Target, a bacterial nucleotidyltransferase family protein: MNPAECIREHMPELRDEYLVSKIGIFGSYARGEANNASDVDVLVEFSRPVDLFHFISLQERLAEILGRKVDLATPRALKPLIKDQILREVLYL

Starting binder, a 94-residue minibinder: SRKEEVLEELRDFKERVKDFVERKVEKGEYDSVEEFFEDMKDLLPRSMGELVGDGFISEEEIEDIIEEVKEEENDPSEAIDRIFDEFIEIVENQ

Computed backbone of the complex, before any changes:
């Protein structure tokens, strides 16, 4: 099952238990360049402010769901030089 | 005891933060050591809110430790080690 489908299947949990308001995939998976060893780049927004423990816990949960490493980011943390590129390629779910 | 639970939580959180930071360093997501320390000064007091509320450590102590480590460490992984080891020492001495 591809990463987008796995995340969609867990959306109620992500929204209700992890405060996710918006979530998408970017990077090699969004560009169709990924292989079975690729990390999954995930962009997330929350319905309210979260702390570092919550952020790390979500990243770990997504890795469980997807069966591979996840690099979780927020739009605010994106460097200005690459932010526009990422926002154009992101596949929101 | 509550103290022992806090120490176990701190040790677990330390390892998880180290893994997180090592991934960001590996991917080149910190342009400077200053950027790393700005993240820590913002995020660690929030993440430690229950321990602060319970009186195990103050926000001032967290900020002082981060600033001290910033003066002496240039490696984020080593910085996390020192920061958390000082947190653990403060709690152990309660």
């Amino acid at each position: 099952m591809n990463p987008a489908e796995c995340i969609r299947e867990h959306m109620p949990e992500l929204r209700d238990e992890y405060l996710v308001s918006k979530i998408g995939i970017f990077g090699s998976y969004a560009r169709g360049e990924a292989n079975n060893a690729s990390d999954v780049d995930v962009l997330v927004e929350f319905s309210r402010p979260v702390d570092l423990f919550h952020f790390i816990s979500l990243q770990e949960r997504l890795a469980e769901i997807l069966g591979r490493k996840v690099d979780l980011a927020t739009p605010r943390a994106l460097k200005p030089l690459i932010k526009d590129q990422i926002l154009r390629e992101v596949l929101y779910l | 005891s509550r103290k022992e639970e806090v120490l176990e939580e701190l040790r677990d959180f330390k390892e998880r933060v180290k893994d997180f930071v090592e991934r960001k360093v590996e991917k080149g997501e910190y342009d400077s050591v200053e950027e790393f320390f700005e993240d820590m000064k913002d995020l660690l007091p929030r993440s430690m809110g229950e321990l602060v509320g319970d009186g195990f450590i103050s926000e001032e102590e967290i900020e002082d430790i981060i600033e001290e480590v910033k003066e002496e460490e240039n490696d984020p992984s080593e910085a996390i080690d020192r920061i958390f080891d000082e947190f653990i020492e403060i709690v152990e001495n309660q």

The site combined a hydrophobic helical patch on the target (Leu52, Phe53, Phe55 and Ile56, bordered by Ser57 and Glu60) with strand residues Asp41, Val70 and Asp71 and a loop carrying Lys79. The binder's first helix ran across the patch and reached the strands, the loop after it met Lys79, and its second helix touched Leu52. All structures and binding outcomes here are predictions from a modeled interface, not measurements. Each trial mutated the best binder so far, called the reference.

In trial 1, F13M/R16K/R23N/G28K lowered predicted binding. In the reference, binder Phe13 had packed on target Leu52 and Phe53, Arg16 had engaged Phe53, Ser57 and Glu60, and Arg23 had hydrogen-bonded to the Val70 backbone. The variant could not be placed reliably, and no single mutation could be blamed.

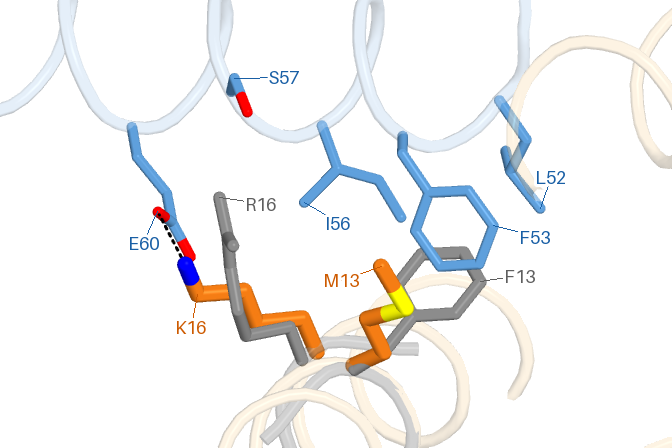
R16K and F13M near target Leu52, Phe53, Ser57 and Glu60, with old side chains gray, new ones orange and target residues blue. Dashes in these pictures mark polar contacts in a single prediction; the description keeps to bonds found in a majority of the models.

Introduced into the reference in trial 2, F13R produced a gain in predicted binding and was kept. Binder Arg13 still packed on target Phe53 but no longer on Leu52. Arginine can lay its long stem and flat, charged tip against an aromatic ring while tolerating solvent, which may have suited this position.

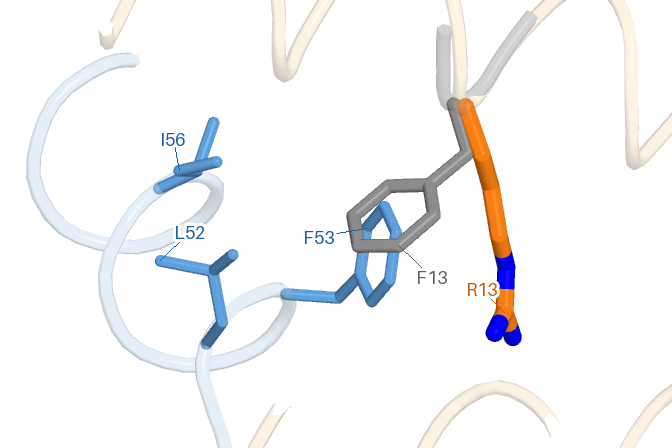
F13R beside target Leu52, Phe53 and Ile56.

Predicted affinity following R16N/R23M/E29D/S47E, trial 3, turned out far lower, with no dependable binding geometry. The set removed both binder arginines that paired with target acids, Arg16 with Glu60 and Arg23 with Asp71, and put a charge where Ser47 had rested on Phe53. Any of these could have contributed.

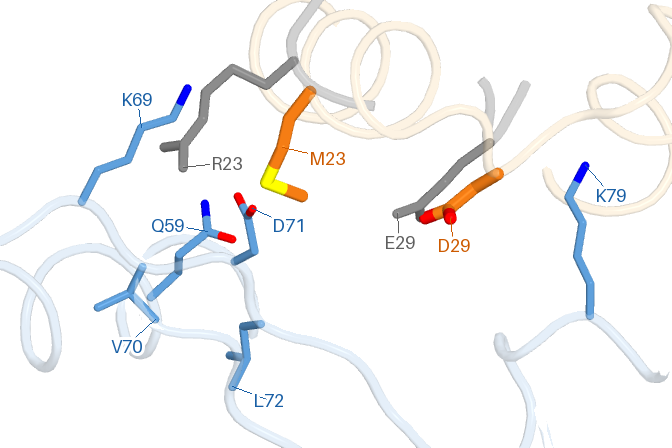
R23M and E29D with target Lys69, Val70, Asp71 and Lys79.

In trial 4, R16Y/G28A/E29I/S47K sharply lowered predicted binding, and the placement was again uncertain. Binder Gly28 and Glu29 had only grazed target Lys79, so the likelier costs were losing the salt bridge from Arg16 to Glu60 and replacing little Ser47 with a long lysine beside Phe53.

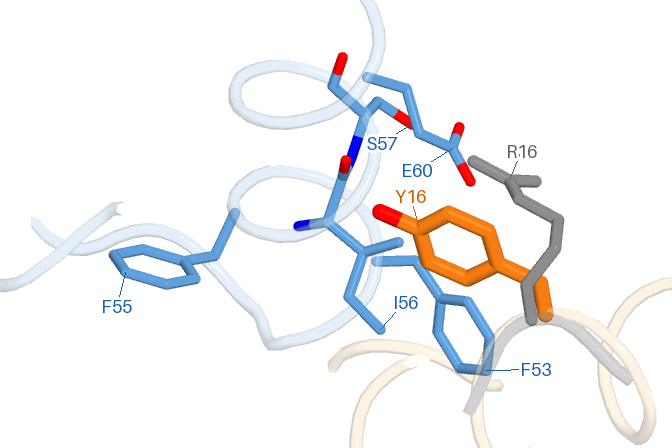
R16Y, overlaid on the earlier design's pose, near target Phe53, Ser57 and Glu60.

Trial 5's S47A produced a loss in predicted binding and left the pose unresolved. Binder Ser47 had packed on target Phe53 and, in the starting design, hydrogen-bonded to the Leu52 backbone. Alanine is similarly small but has no hydroxyl, suggesting that this group mattered.

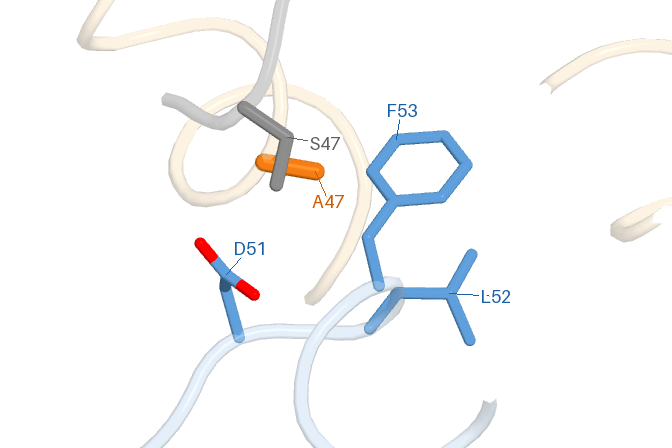
S47A next to target Asp51, Leu52 and Phe53.

Predicted affinity following D42E, trial 6, was higher, and this became the reference. Neither acid at binder position 42 made lasting contact with the target. Elsewhere, binder Arg16 gained packing on target Ile56, Arg23 on Gln59, and Glu35 formed a salt bridge with Lys79. The benefit appeared indirect, by a route the contacts did not reveal.

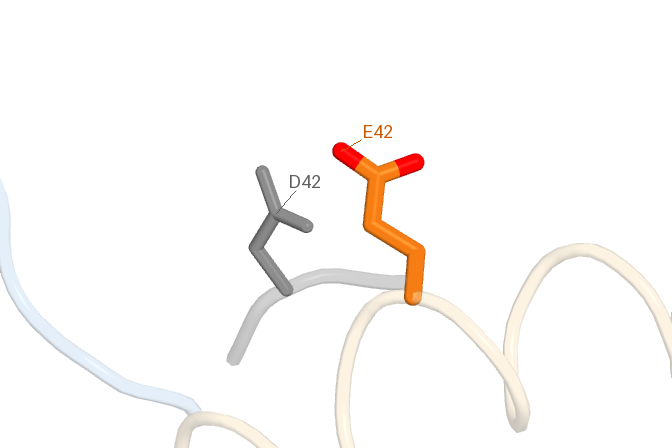
D42E, with no target residue close enough to draw.

In trial 7, L43M lowered predicted binding. Both side chains packed on target Leu52, but binder Arg23 lost its packing on Gln59. Flexible methionine may have seated the second helix less well than branched leucine.

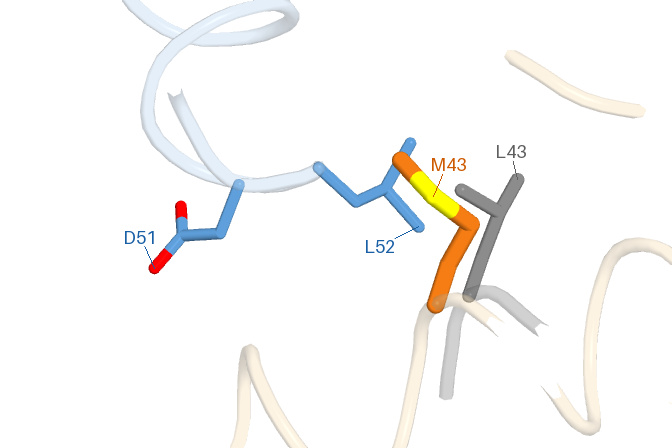
L43M near target Asp51 and Leu52.

Introduced in trial 8, R23Q produced a large loss in predicted binding. Binder Gln23 kept the hydrogen bond to the target's Val70 backbone, added one to Gln59 and removed a positive charge from beside Lys69. However, the salt bridge to Asp71 disappeared, and binder Glu29 now lay close to that same acid. Losing an attraction and acquiring a repulsion probably outweighed the gains.

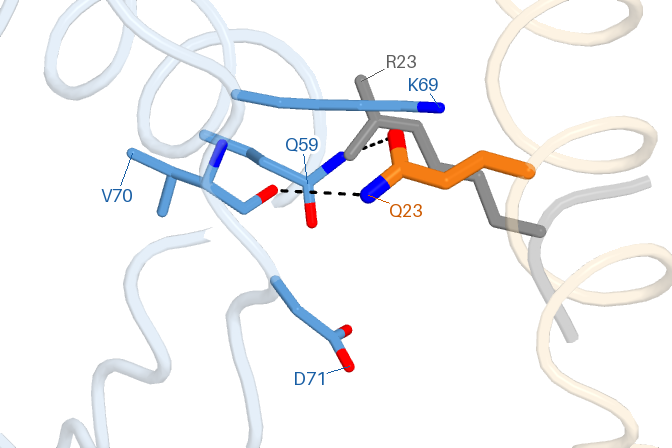
R23Q among target Gln59, Lys69, Val70 and Asp71.

Predicted affinity following R13I/F20M/R23Y/L43Y, trial 9, turned out much lower, and no trustworthy complex emerged. Three mutations altered binder side chains on the hydrophobic patch, including the Phe20 ring against target Leu52, Phe55 and Ile56. The fourth removed the salt bridge to Asp71. Their effects could not be separated.

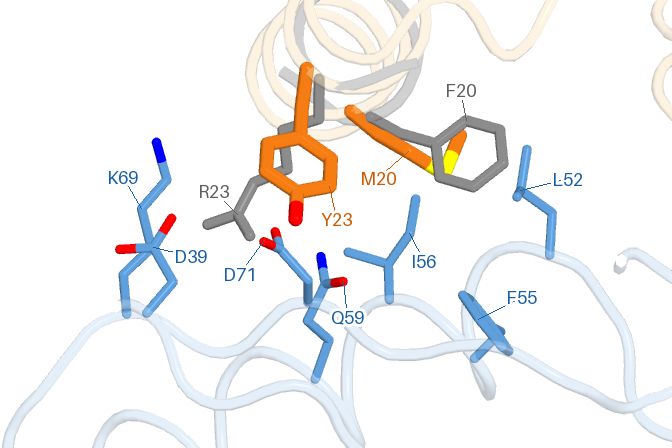
R23Y and F20M, overlaid on the earlier design's pose, with target Leu52, Phe55, Ile56 and Asp71.

In trial 10, F20N/M48D greatly lowered predicted binding, leaving the binder without a clear placement. Binder Phe20 had covered the middle of the patch and Met48 had packed on target Phe53. Their short, polar replacements would be expected to cover less nonpolar surface and to be costly to bury.

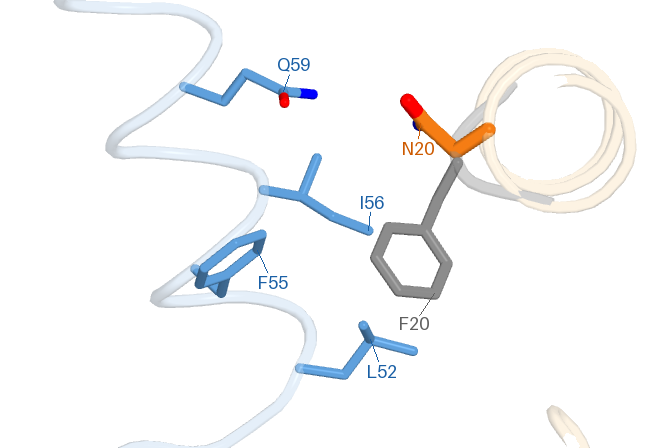
F20N, overlaid on the earlier design's pose, facing target Leu52, Phe55 and Ile56.

Introduced in trial 11, F20Y/R23Q/E26R/E29Y produced a gain in predicted binding, and all four were carried forward. Binder Tyr20 preserved the aromatic packing, Gln23 hydrogen-bonded to target Gln59 and the Val70 backbone, and Arg26 sat near the like charge of Lys69. Tyr29 traded a backbone bond to Lys79 for a hydrogen bond to Asp71, while binder Lys24 gained one to the Leu72 backbone. Unlike in trial 8, Gln23 came without an acid at 29, which may explain why it was tolerated.

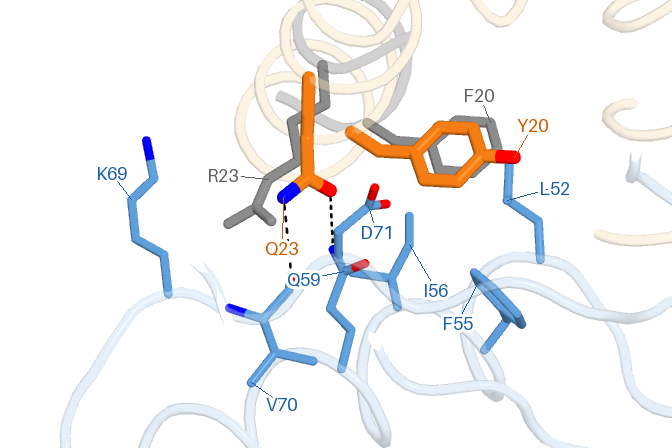
R23Q and F20Y with target Leu52, Phe55, Ile56, Gln59, Val70 and Asp71.

Predicted affinity following L43M, tried on this reference in trial 12, was lower. Binder Leu43 had only brushed target Leu52, whereas methionine packed against it. The added contact did not explain the loss, though the result agreed with trial 7.

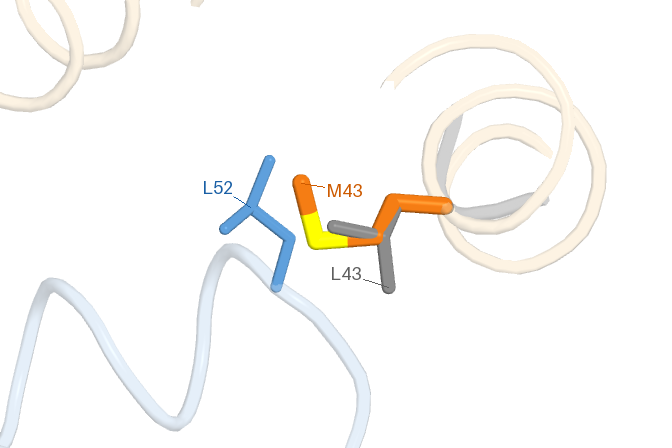
L43M beside target Leu52.

In trial 13, Y20K/E35I/L44F/R46I cut predicted binding steeply, and the model settled on no reliable arrangement. Binder Leu44 and Arg46 had been marginal contacts. More plausible causes were the charge replacing Tyr20 on the hydrophobic patch and the loss of Glu35's salt bridge to target Lys79.

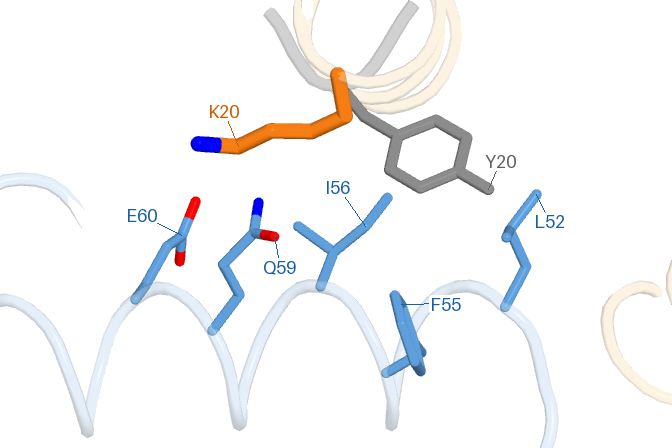
Y20K facing target Leu52, Phe55 and Ile56.

Trial 14's Y29E produced a large loss in predicted binding. The hydrogen bond from binder Tyr29 to target Asp71 gave way to two neighboring negative charges, and binder Lys24 lost its bond to the Leu72 backbone. This single reversion showed that Tyr29 mattered in this reference, and supported repulsion from Asp71 as a cause in trial 8.

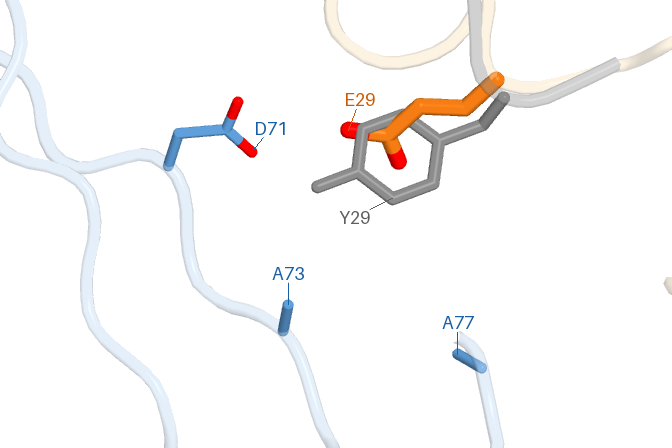
Y29E near target Asp71, Ala73 and Ala77.

Predicted affinity following R13V/Q23L/K24F/S47R, trial 15, turned out far lower, with the binding mode undetermined. The set removed the polar groups through which binder Gln23, Lys24 and Ser47 had bonded to the target backbone, along with Lys24's salt bridge to Asp71. It also shortened residue 13 and put a bulky arginine beside target Asp51 and Phe53, so several causes were possible.

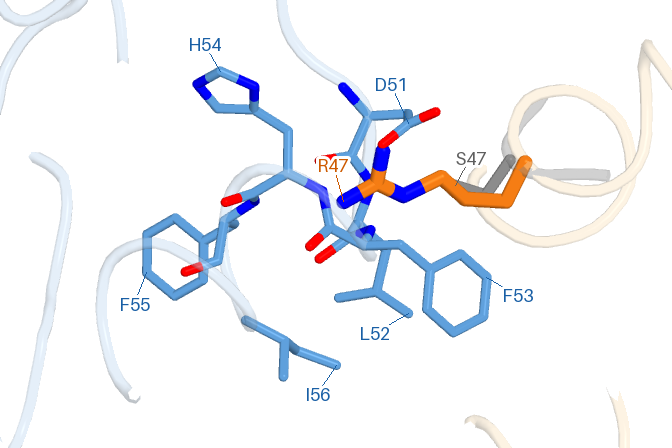
S47R, overlaid on the earlier design's pose, near target Asp51, Leu52 and Phe53.

In trial 16, R13E sharply lowered predicted binding. Binder Glu13 still packed on target Phe53, and binder Glu42 even gained a salt bridge to Arg76, so the contacts alone did not account for the drop. A carboxylate may be a poorer neighbor for an electron-rich ring than either arginine or phenylalanine.

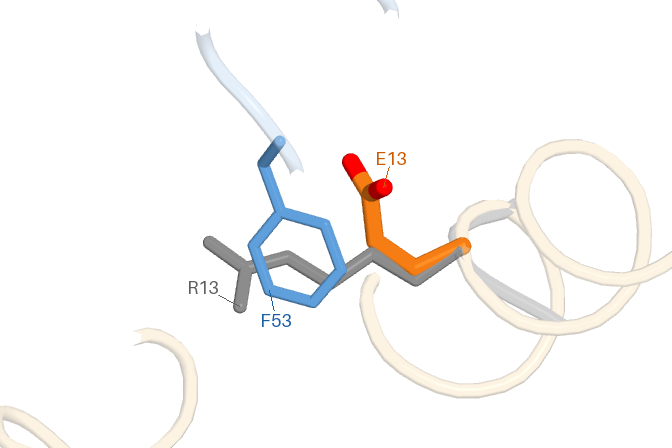
R13E against target Phe53.

Introduced in trial 17, E5A/Q23I produced a gain in predicted binding and became the reference. Binder position 5 had no stable target contact before or after. Ile23 gave up the hydrogen bonds to target Gln59 and Val70 and packed on Asp71 instead. Binder Arg26 gained a salt bridge to Asp39, while Lys27 lost one to Asp71. The hydrogen bonds at 23 were evidently dispensable here, although neither mutation could be credited alone.

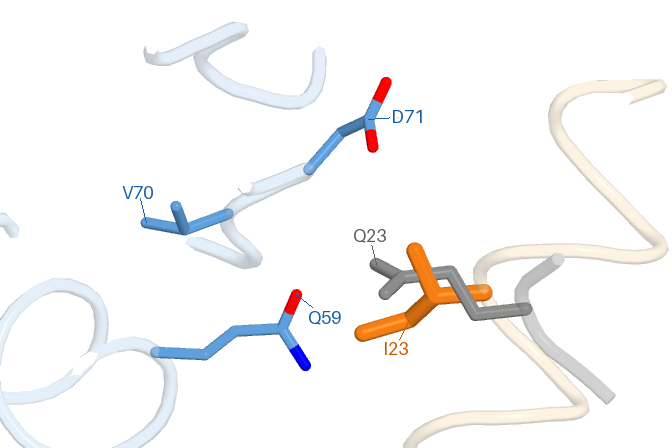
Q23I with target Gln59, Val70 and Asp71.

Predicted affinity following D31A/E35Q, trial 18, was lower. Binder Asp31 and Glu35 had both formed salt bridges with target Lys79, and neither neutral replacement held a contact. The acids probably helped as a pair around the lysine, though their separate shares were not tested.

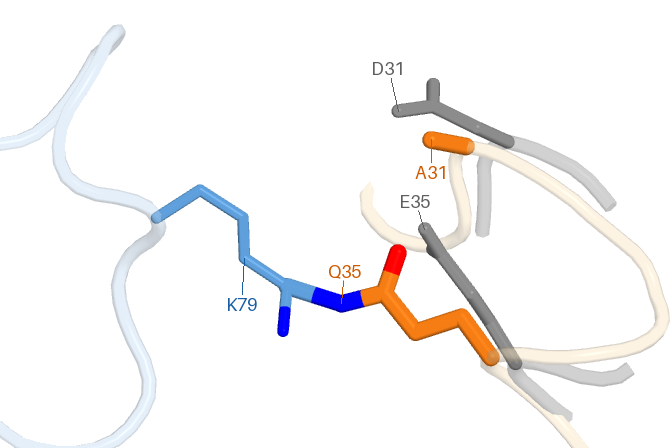
D31A and E35Q near target Lys79.

In trial 19, Y20Q/M48L greatly lowered predicted binding and gave no convincing complex. Binder Tyr20 had packed on target Leu52, Phe55 and Ile56, and Met48 on Phe53. Leucine kept position 48 hydrophobic, making the lost ring the likelier cause, but neither change was tried by itself.

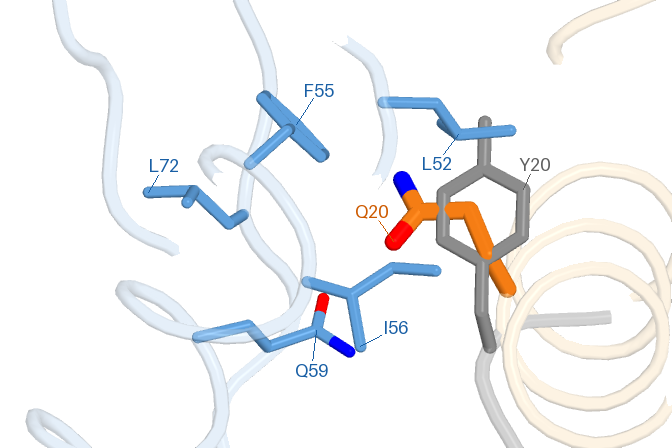
Y20Q facing target Leu52, Phe55, Ile56 and Gln59.

The best design overall came from trial 17 and differed from the start by E5A/F13R/F20Y/R23I/E26R/E29Y/D42E. Its predicted binding was far better than the starting binder's, and its interface was modeled with confidence.

Final binder: SRKEAVLEELRDRKERVKDYVEIKVRKGYYDSVEEFFEDMKELLPRSMGELVGDGFISEEEIEDIIEEVKEEENDPSEAIDRIFDEFIEIVENQ

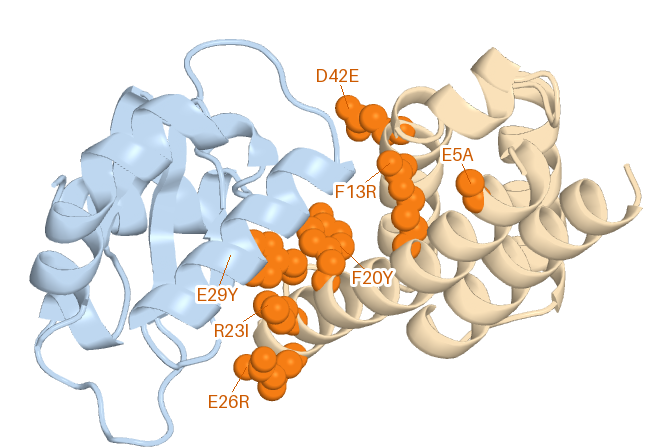
The final complex, with the target pale blue, the binder pale orange and side chains that differ from the start as orange spheres.

On the hydrophobic patch, the predictions favored an aromatic residue at binder position 20, covering target Leu52, Phe55 and Ile56. Every variant without that ring fared much worse, although each carried other mutations. Around it, they favored Arg13 and Met48 against Phe53, leucine over methionine at 43 beside Leu52, and a small hydroxyl at 47 to reach the Leu52 backbone. Arg16, linking Ile56, Ser57 and Glu60, was retained throughout but never tested alone.

Along the polar side, the predictions favored complementary charges and hydrogen bonds: binder Tyr29 at target Asp71, Lys24 at the Leu72 backbone, Arg26 and Lys27 at Asp39 and Asp41, and acids at 31 and 35 for Lys79. Position 23 accepted glutamine or isoleucine in designs carrying Tyr29, and glutamate was preferred to aspartate at 42 despite making no steady contact. The changes the predictions disfavored were an acid at 13, an acid at 29 without Arg23 to offset Asp71, nonaromatic residues at 20, replacement of Ser47, and neutralizing both of Lys79's partners.